Antibody Fv variants against a bacterial ribonuclease H

The site on this bacterial ribonuclease H posed a problem of mixed chemistry. Its strands carried nonpolar residues such as V72, V76 and I83 among the charged R75, R78 and E88, with loops and helical segments alongside. A binder had to cover nonpolar surface while compensating polar groups for the water they lost. All structures and binding effects described here were computed, not measured.

Target sequence: MIDSSVNTIEEFDLSREERVIEIQNLIETLRIADEIANKGYLITSSELADLMDINASAVTSRGDHWSWRNWVVSRVRREGNQILWQLEKID

Starting Fv: VH: QVQLVQSGAEVKKPGSSVKVSCKASGYTFNTPRMNWVRQAPGQGLEYLGIIIRKNLPPNYNEKFKGRVTITADKSTSTAYMELSSLRSEDTAVYYCARPPLTDADSPDGMYVWGQGTMVTVSS VL: DVVMTQSPLSLPVTLGQPASISCRSSQSVVDDVGTTYLYWFQQRPGQSPRRLIYQASNRDSGVPDRFSGSGSGTDFTLKISRVEAEDVGVYYCMQNLDLPETFGQGTKLEIK

The two are predicted to dock like this:
């Protein structure tokens, strides 16, 4: 007899549910990015990194302008010791 | 690949203006981000300014005190630099230079320079 | 403006020998998340500048591995492990943390 590991079905259901939650989080991320771009908000490297779910150094290491999903991310200016970024939607 | 082709050499009189063009190859480049740098004969590189995007004022080197105007035309993929009230010390090669546009998966694009435009200011 | 100071300004080197160029900034060129905004450019005689190193230590695509950049804060170094004839030219450091972007004075590398 196989060791009767019925947890496989529960692990599959939990994994699918977690995937749906991740898609919901993605949609919210895209809505936030769209609002930032449409309003012309400037955000810090750390705020942008939080939005992208990456390290802040990964934001800056990409350079002064780069594409991310539906936006071009552009370094605009320094404020104190922080870099401010702008998103512009790619048509 | 990205290439920057600048307008031809110019000879100007003191007090006049010069407008140098810089045409980017490839219509796929919609971002106008462009640096302008000059180099007087036998001397080092000197930054003039940058245009970042259409609706953001360019950032200029204060040394030029409003004598420099940087613009871009997305429809022709061309950036422009105009220097007014020319003086003999403005004699230099003028370069446009485009920082790389990268994507999130490939951050190490190429920094591209134009071929340079010689501007000679003499009376 | 951030002042970039290079040393030496003239660097005669025997073919095949190493070369080292120093660059010092008047203030830190490191942002709040630790990224260093220091770049090295090469200008061969009669040519436009070419970027060699970005963010202090990363080689651009197509740059030979005999070129390396190092340093932090305000002190930076470009090294060429074995100088070749094609390396003749002027080398510039540049910072772009603060606008305006500023260049060092240049270091002219010559084969002696």
């Amino acid at each position: 007899m196989i060791d009767s590991s019925v947890n496989t079905i529960e692990e599959f259901d939990l994994s699918r549910e977690e995937r749906v939650i991740e898609i919901q989080n993605l949609i919210e991320t895209l809505r936030i990015a769209d609002e930032i771009a449409n309003k012309g908000y400037l955000i810090t490297s750390s705020e942008l990194a939080d939005l992208m779910d990456i390290n802040a150094s990964a934001v800056t290491s990409r350079g002064d302008h780069w594409s991310w999903r539906n936006w071009v991310v552009s370094r605009v200016r320094r404020e104190g010791n922080q870099i401010l970024w702008q998103l512009e939607k790619i048509d | 690949q990205v290439q920057l082709v600048q307008s031809g050499a110019e000879v100007k009189k003191p007090g006049s203006s010069v407008k140098v063009s810089c045409k980017a190859s490839g219509y796929t480049f919609n971002t106008p981000r462009m640096n302008w740098v000059r180099q007087a004969p036998g001397q080092g590189l000197e930054y003039l300014g940058i245009i970042i995007r259409k609706n953001l004022p360019p950032n200029y080197n204060e040394k030029f005190k409003g004598r420099v105007t940087i613009t871009a035309d997305k429809s022709t993929s061309t950036a422009y630099m105009e220097l007014s009230s020319l003086r003999s010390e403005d004699t230099a090669v003028y370069y446009c230079a485009r920082p790389p546009l990268t994507d999130a998966d490939s951050p190490d694009g190429m920094y591209v320079w134009g071929q340079g435009t010689m501007v000679t200011v003499s009376s | 403006d951030v002042v970039m100071t290079q040393s030496p300004l003239s660097l005669p080197v025997t073919l095949g020998q190493p070369a080292s160029i120093s660059c010092r900034s008047s203030q830190s060129v490191v942002d709040d998340v630790g990224t260093t905004y220091l770049y090295w450019f090469q200008q061969r005689p009669g040519q436009s500048p070419r970027r060699l190193i970005y963010q202090a230590s990363n080689r651009d695509s197509g740059v030979p591995d005999r070129f390396s950049g190092s340093g932090s804060g305000t002190d930076f170094t470009l090294k060429i492990s074995r100088v070749e004839a094609e390396d003749v030219g002027v080398y510039y450091c540049m910072q772009n943390l603060d606008l305006p972007e500023t260049f060092g004075q240049g270091t002219k590398l010559e084969i002696k």

Binder residues carry the prefix H: or L: for the heavy or light chain, and target residues have none, so H65 is a target histidine. Numbering is sequential along each chain rather than by an antibody scheme. Each variant was made from and compared with the working design, the best so far.

The substitution H:R33N shortened a CDR-H1 arginine that lay against D64 and H65 and hydrogen-bonded to the backbones of D64 and R75, despite the like charge of R75. It was predicted to weaken binding greatly. No reliable bound arrangement emerged, but asparagine probably lacked the reach to bridge the two backbone sites.

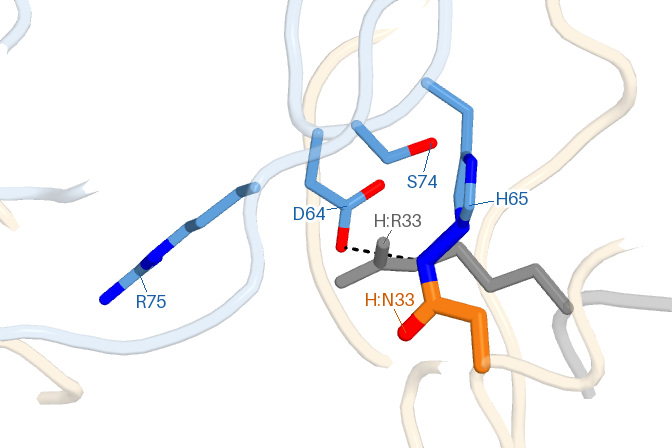
H:R33N is shown with the old side chain in gray, the new one in orange, and target residues D64, H65, S74 and R75 in blue. Each close-up shows one of several predicted models, with close polar atoms joined by dashes; the description keeps to bonds found in a majority of the models.

In CDR-L1, L:D31E+L:T35Y replaced an aspartate resting on I83 and a threonine that touched and hydrogen-bonded to T60. Predicted binding weakened sharply. The complex was too uncertain to assign new contacts. Both side chains grew, so crowding was plausible, although neither could be singled out.

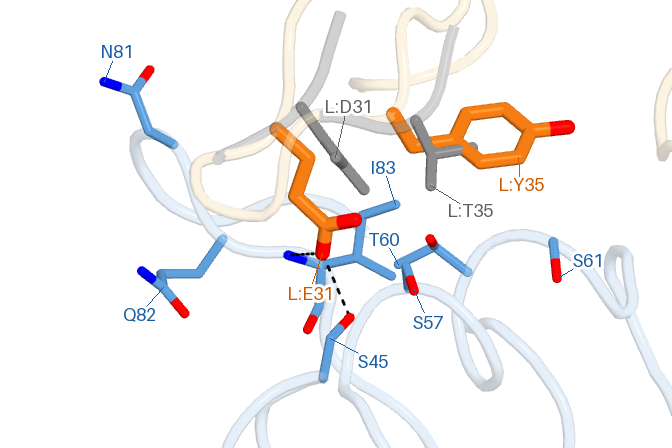
L:D31E+L:T35Y is shown near target residues including T60, N81 and I83.

H:R33T put a small, branched alcohol in place of the arginine spanning D64, H65 and R75. This variant was predicted to weaken binding severely, and its placement on the target was uncertain. Together with the asparagine result, this suggested that a short polar group could not stand in for the long, charged arginine.

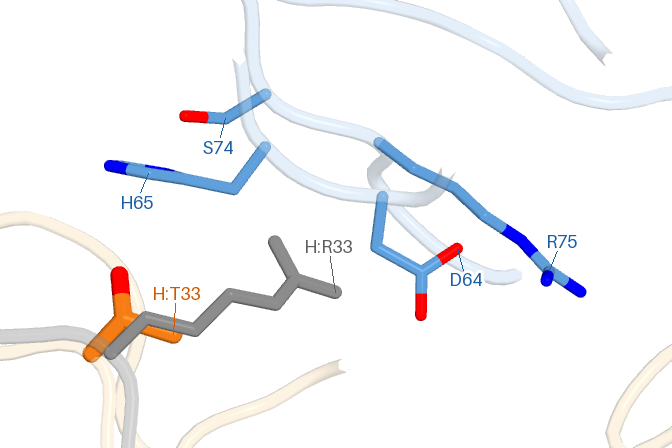
H:R33T is shown with target residues D64, H65, S74 and R75.

L:D31N+L:D32H changed adjacent aspartates, the first touching I83 and the second lying against N81 and Q82, with a main-chain hydrogen bond to N81. A large weakening of binding was predicted. Without a dependable model of the complex, the loss of two negative charges could not be distinguished from a change in loop shape as the cause.

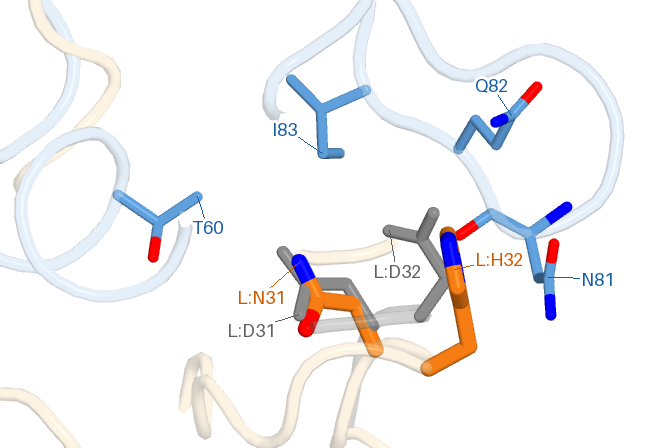
L:D31N+L:D32H is laid onto the earlier design's pose, beside target residues T60, N81, Q82 and I83.

In CDR-H3, H:L101T replaced a leucine nestled against H65 and W66. The substitution was predicted to weaken binding. Its contacts could not be established, but the smaller, more polar threonine probably covered these two rings less well.

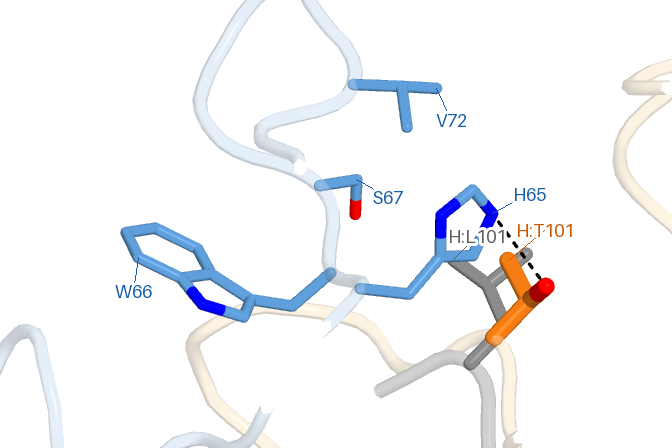
H:L101T is shown with target residues H65, W66, S67 and V72.

H:T31I+L:L97F altered a CDR-H1 threonine on V72 and a CDR-L3 leucine against R78 and I83. The pair was predicted to strengthen binding and became the working design. Isoleucine stayed on V72, and phenylalanine kept both of the leucine's partners while reaching N81. A salt bridge from the framework residue H:K74 to E88 was lost. Fuller nonpolar packing may have outweighed that loss, although the share of each substitution was unresolved.

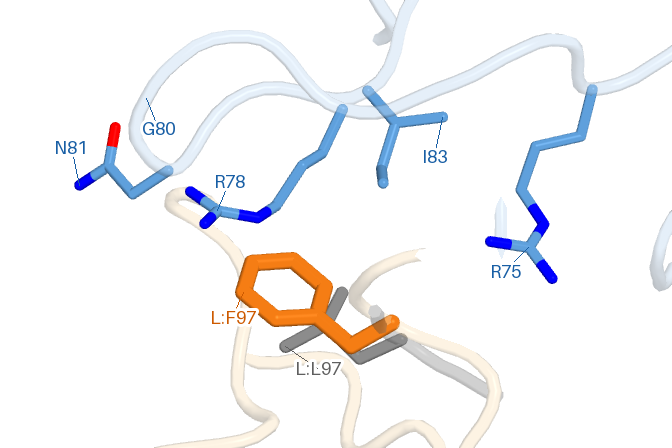
L:L97F is shown with target residues R75, R78, G80, N81 and I83.

H:I31F+L:Y37W enlarged both the isoleucine on V72 and a CDR-L1 tyrosine that contacted R75 and I83. Predicted binding strengthened, and both substitutions were carried forward. H:F31 extended from V72 to E88 and I90, while L:W37 added T60 and G63 to the tyrosine's contacts. Elsewhere, H:D103 lost a hydrogen bond to S67. One or both of the larger rings probably helped by covering more of the target.

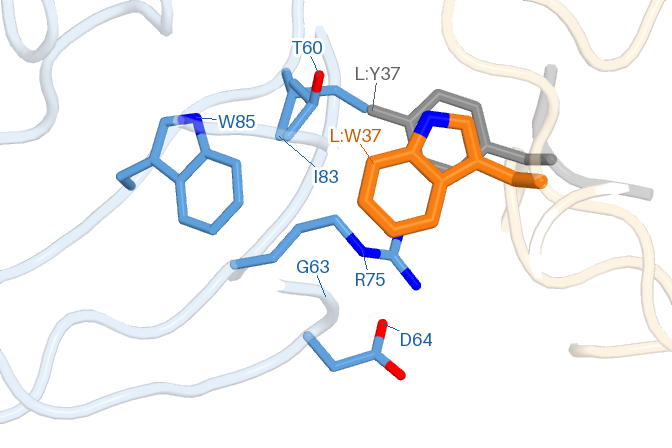
L:Y37W is shown among target residues including T60, G63, R75 and I83.

H:F31S+L:Y39K removed the ring lying on V72, E88 and I90 and replaced a CDR-L1 tyrosine that had no consistent target contact. Binding was predicted to remain about the same, and the working design was retained. Serine touched and hydrogen-bonded to H65, while lysine only grazed D64. The hydrogen bond from L:Q55 moved from the backbone of T60 to that of S61, and L:N96 lost one to R75. Either the new polar contacts offset the missing ring, or that ring had contributed little.

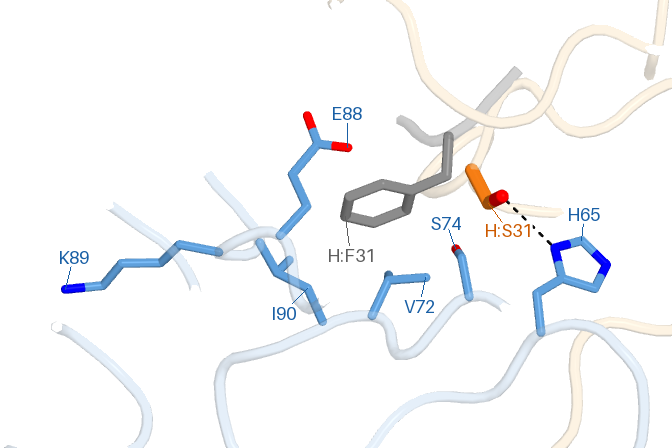
H:F31S is shown near target residues including H65, V72, E88 and I90.

H:D103Y exchanged a CDR-H3 aspartate that made only glancing contact with S67. It was predicted to weaken binding greatly. Tyrosine found no lasting partner, and H:P99 lost contact with D64. These small changes did not explain so large an effect, though the aspartate may have supported the loop's conformation.

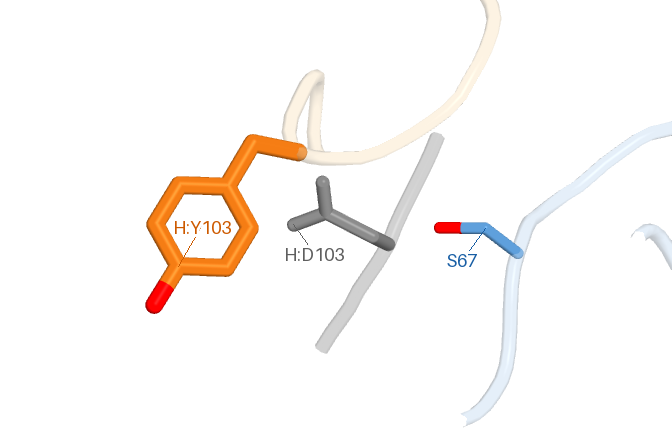
H:D103Y is shown beside target residue S67.

H:L56F+H:T102S changed a CDR-H2 leucine on V76 and a CDR-H3 threonine that hydrogen-bonded to the R62 backbone and paired its main chain with H65 and S67. The modelled result was much weaker binding. Phenylalanine touched V76 and Q86, but serine merely brushed R62, H65, W66 and S67, and H:P99 left D64. New hydrogen bonds from H:D103 to S67 and from the L:F97 backbone to R78 did not compensate. Threonine's branching may have favored the extended backbone needed for pairing, although a cost from the phenylalanine could not be excluded.

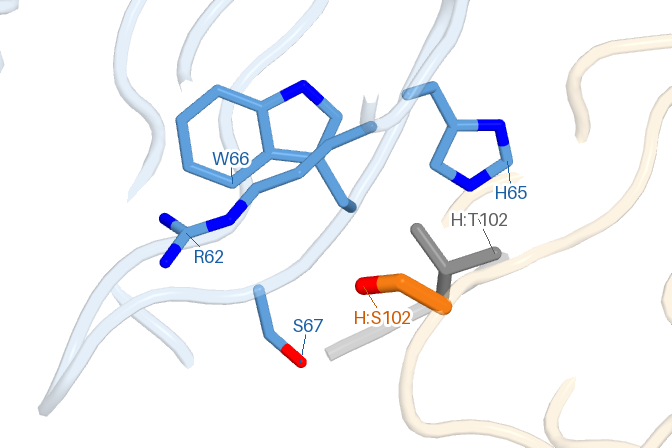
H:T102S is shown with target residues R62, H65, W66 and S67.

H:P100W+H:L101I replaced a proline whose backbone hydrogen-bonded to H65 and the leucine that then touched H65, W66 and V72. Together they were predicted to weaken binding severely. Tryptophan made no persistent contact, and isoleucine kept H65 and V72 but lost W66. H:P99 shifted from D64 onto H65 yet lost its hydrogen bond to that histidine, and H:T102 lost its bond to R62, while L:W37 gained contact with W85. The spread of these losses suggested a distorted CDR-H3.

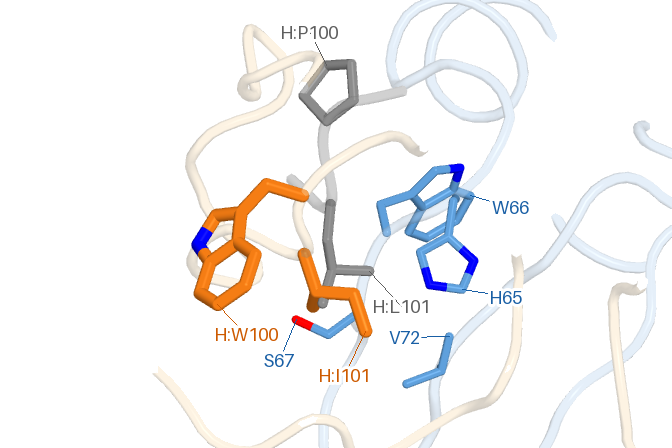
H:P100W+H:L101I is shown with target residues H65, W66, S67 and V72.

H:P100T changed only the proline bonded through its backbone to H65. Predicted binding was far weaker. Threonine scarcely met H65, H:P99 lost its contact with D64 and its bond to H65, and H:T102 lost its bond to R62. Hydrogen bonds gained from H:R98 to H65 and from the H:T102 backbone to S67 were insufficient. Similar losses with both threonine and tryptophan implied that the rigid proline held its neighbors in position.

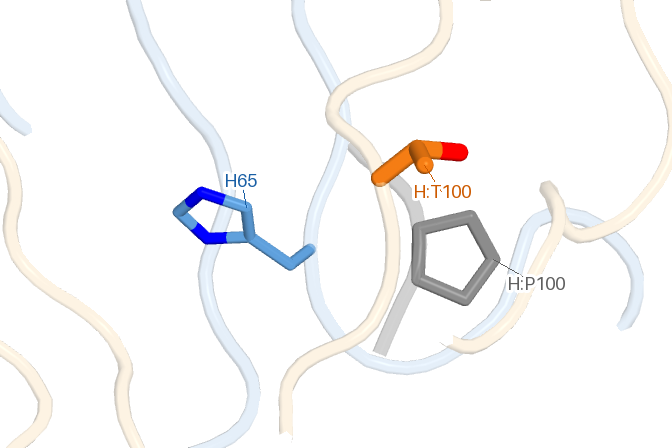
H:P100T is shown beside target residue H65.

In CDR-H2, H:R53N replaced an arginine that hydrogen-bonded to Q86 and lay against E88, forming a salt bridge with it. The substitution was predicted to strengthen binding and entered the working design. Asparagine preserved the Q86 bond and the E88 contact without the salt bridge. The contacts alone did not explain the gain, but a shorter, neutral side chain may have cost less to dehydrate and immobilize.

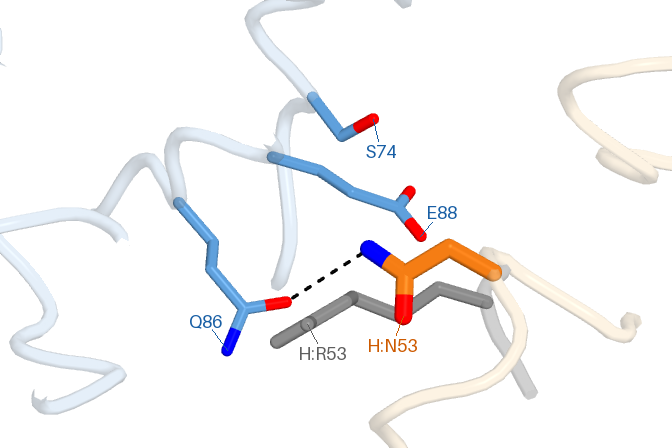
H:R53N is shown with target residues S74, Q86 and E88.

H:R33Y+L:N96S changed the arginine bridging the D64 and R75 backbones and a CDR-L3 asparagine that hydrogen-bonded to D64 and, through its main chain, to R75. Weaker binding was predicted. Tyrosine rested on H65 and S74 without the arginine's hydrogen bonds, and serine traded the D64 bond for another to R75. H65 gained a bond from H:R98 but lost those from H:P99 and H:P100. Removal of the arginine was a likely contributor, given its earlier replacements, though the serine's effect was not isolated.

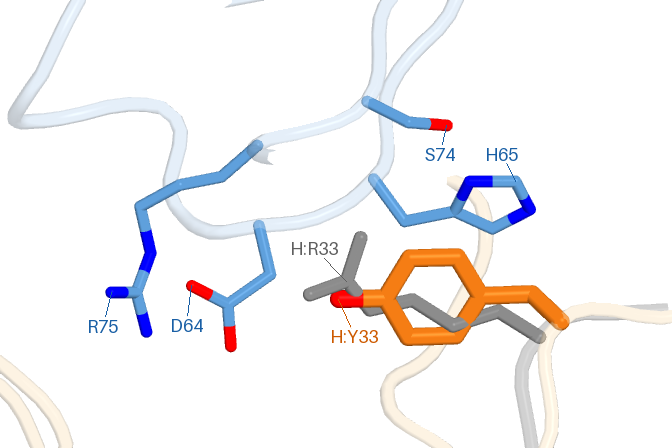
H:R33Y is shown with target residues D64, H65, S74 and R75.

L:D32Y+L:N96W placed aromatic rings at the aspartate beside N81 and Q82 and at the asparagine bonded to D64 and R75. This combination was predicted to weaken binding sharply. Tyrosine hydrogen-bonded to S46 and Q82 but lost the main-chain pairing with N81. Tryptophan lay on D64 without a hydrogen bond, while H:R33 lost its bond to the D64 backbone and H:P99 its contact there. New contacts with S57, S61 and S67 did not make up the difference. Covering D64 while removing its polar partners may have been costly, as may the change at N81.

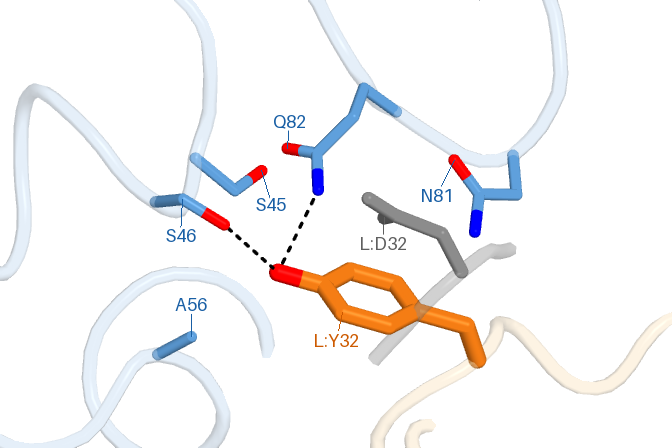
L:D32Y is shown near target residues including S46, N81 and Q82.

H:F31L+L:N96R replaced the phenylalanine on V72, E88 and I90 and the same asparagine between D64 and R75. Binding was predicted to weaken. Leucine held no stable contact, and arginine formed a salt bridge with D64 but brought its charge close to R75. H:A104 lost its backbone bonds to R62 and S67, and L:V33 lost contact with T60. Repulsion and a disturbed CDR-H3 may have outweighed the salt bridge, although the two substitutions could not be separated.

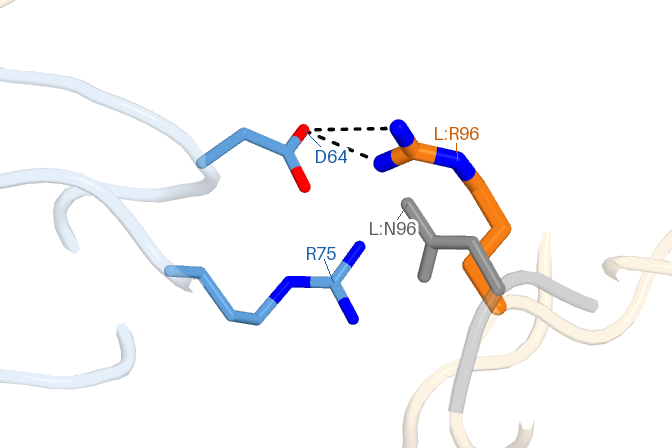
L:N96R is shown with target residues D64 and R75.

The best design overall carried H:T31F+H:R53N+L:Y37W+L:L97F. It was predicted to bind far more strongly than the starting Fv, and its interface was modelled with confidence.

Final Fv: VH: QVQLVQSGAEVKKPGSSVKVSCKASGYTFNFPRMNWVRQAPGQGLEYLGIIINKNLPPNYNEKFKGRVTITADKSTSTAYMELSSLRSEDTAVYYCARPPLTDADSPDGMYVWGQGTMVTVSS VL: DVVMTQSPLSLPVTLGQPASISCRSSQSVVDDVGTTWLYWFQQRPGQSPRRLIYQASNRDSGVPDRFSGSGSGTDFTLKISRVEAEDVGVYYCMQNFDLPETFGQGTKLEIK

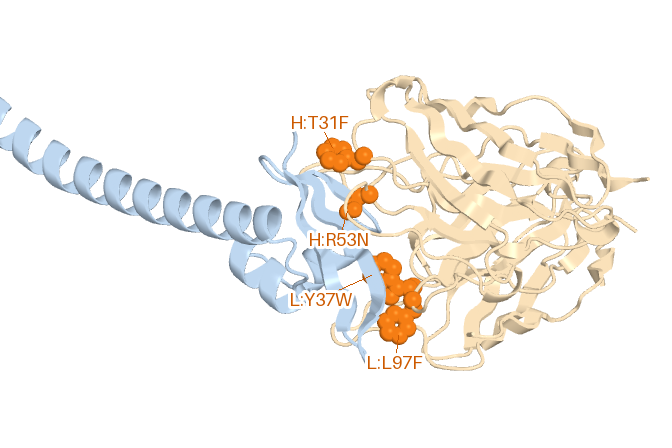
The whole final complex is shown with the target in pale blue, the binder in pale orange, and side chains that differ from the start as orange spheres.

Taken together, the predictions favored a preserved hydrogen-bond network along target residues R62 to S67. This called for the long arginine at H:33, rigid proline at H:100, nonpolar leucine at H:101, aspartate at H:103 and probably branched threonine at H:102. On the less direct evidence of paired substitutions, they also favored keeping the compact polar residues L:D31, L:D32, L:T35 and L:N96.

Around that network, the predictions favored large aromatic side chains at L:37 and L:97, covering I83 and the neighboring R75 and R78, although each was introduced with a second substitution. H:31 accommodated phenylalanine without clearly requiring it, and H:53 did better with a neutral amide than with arginine, with H:K54 supplying a salt bridge to E88 in the final model. The predictions argued against shortening H:R33, reshaping CDR-H3, or placing bulky or positively charged groups at L:96. Added contacts generally did not pay when they came at the expense of the existing backbone hydrogen bonds.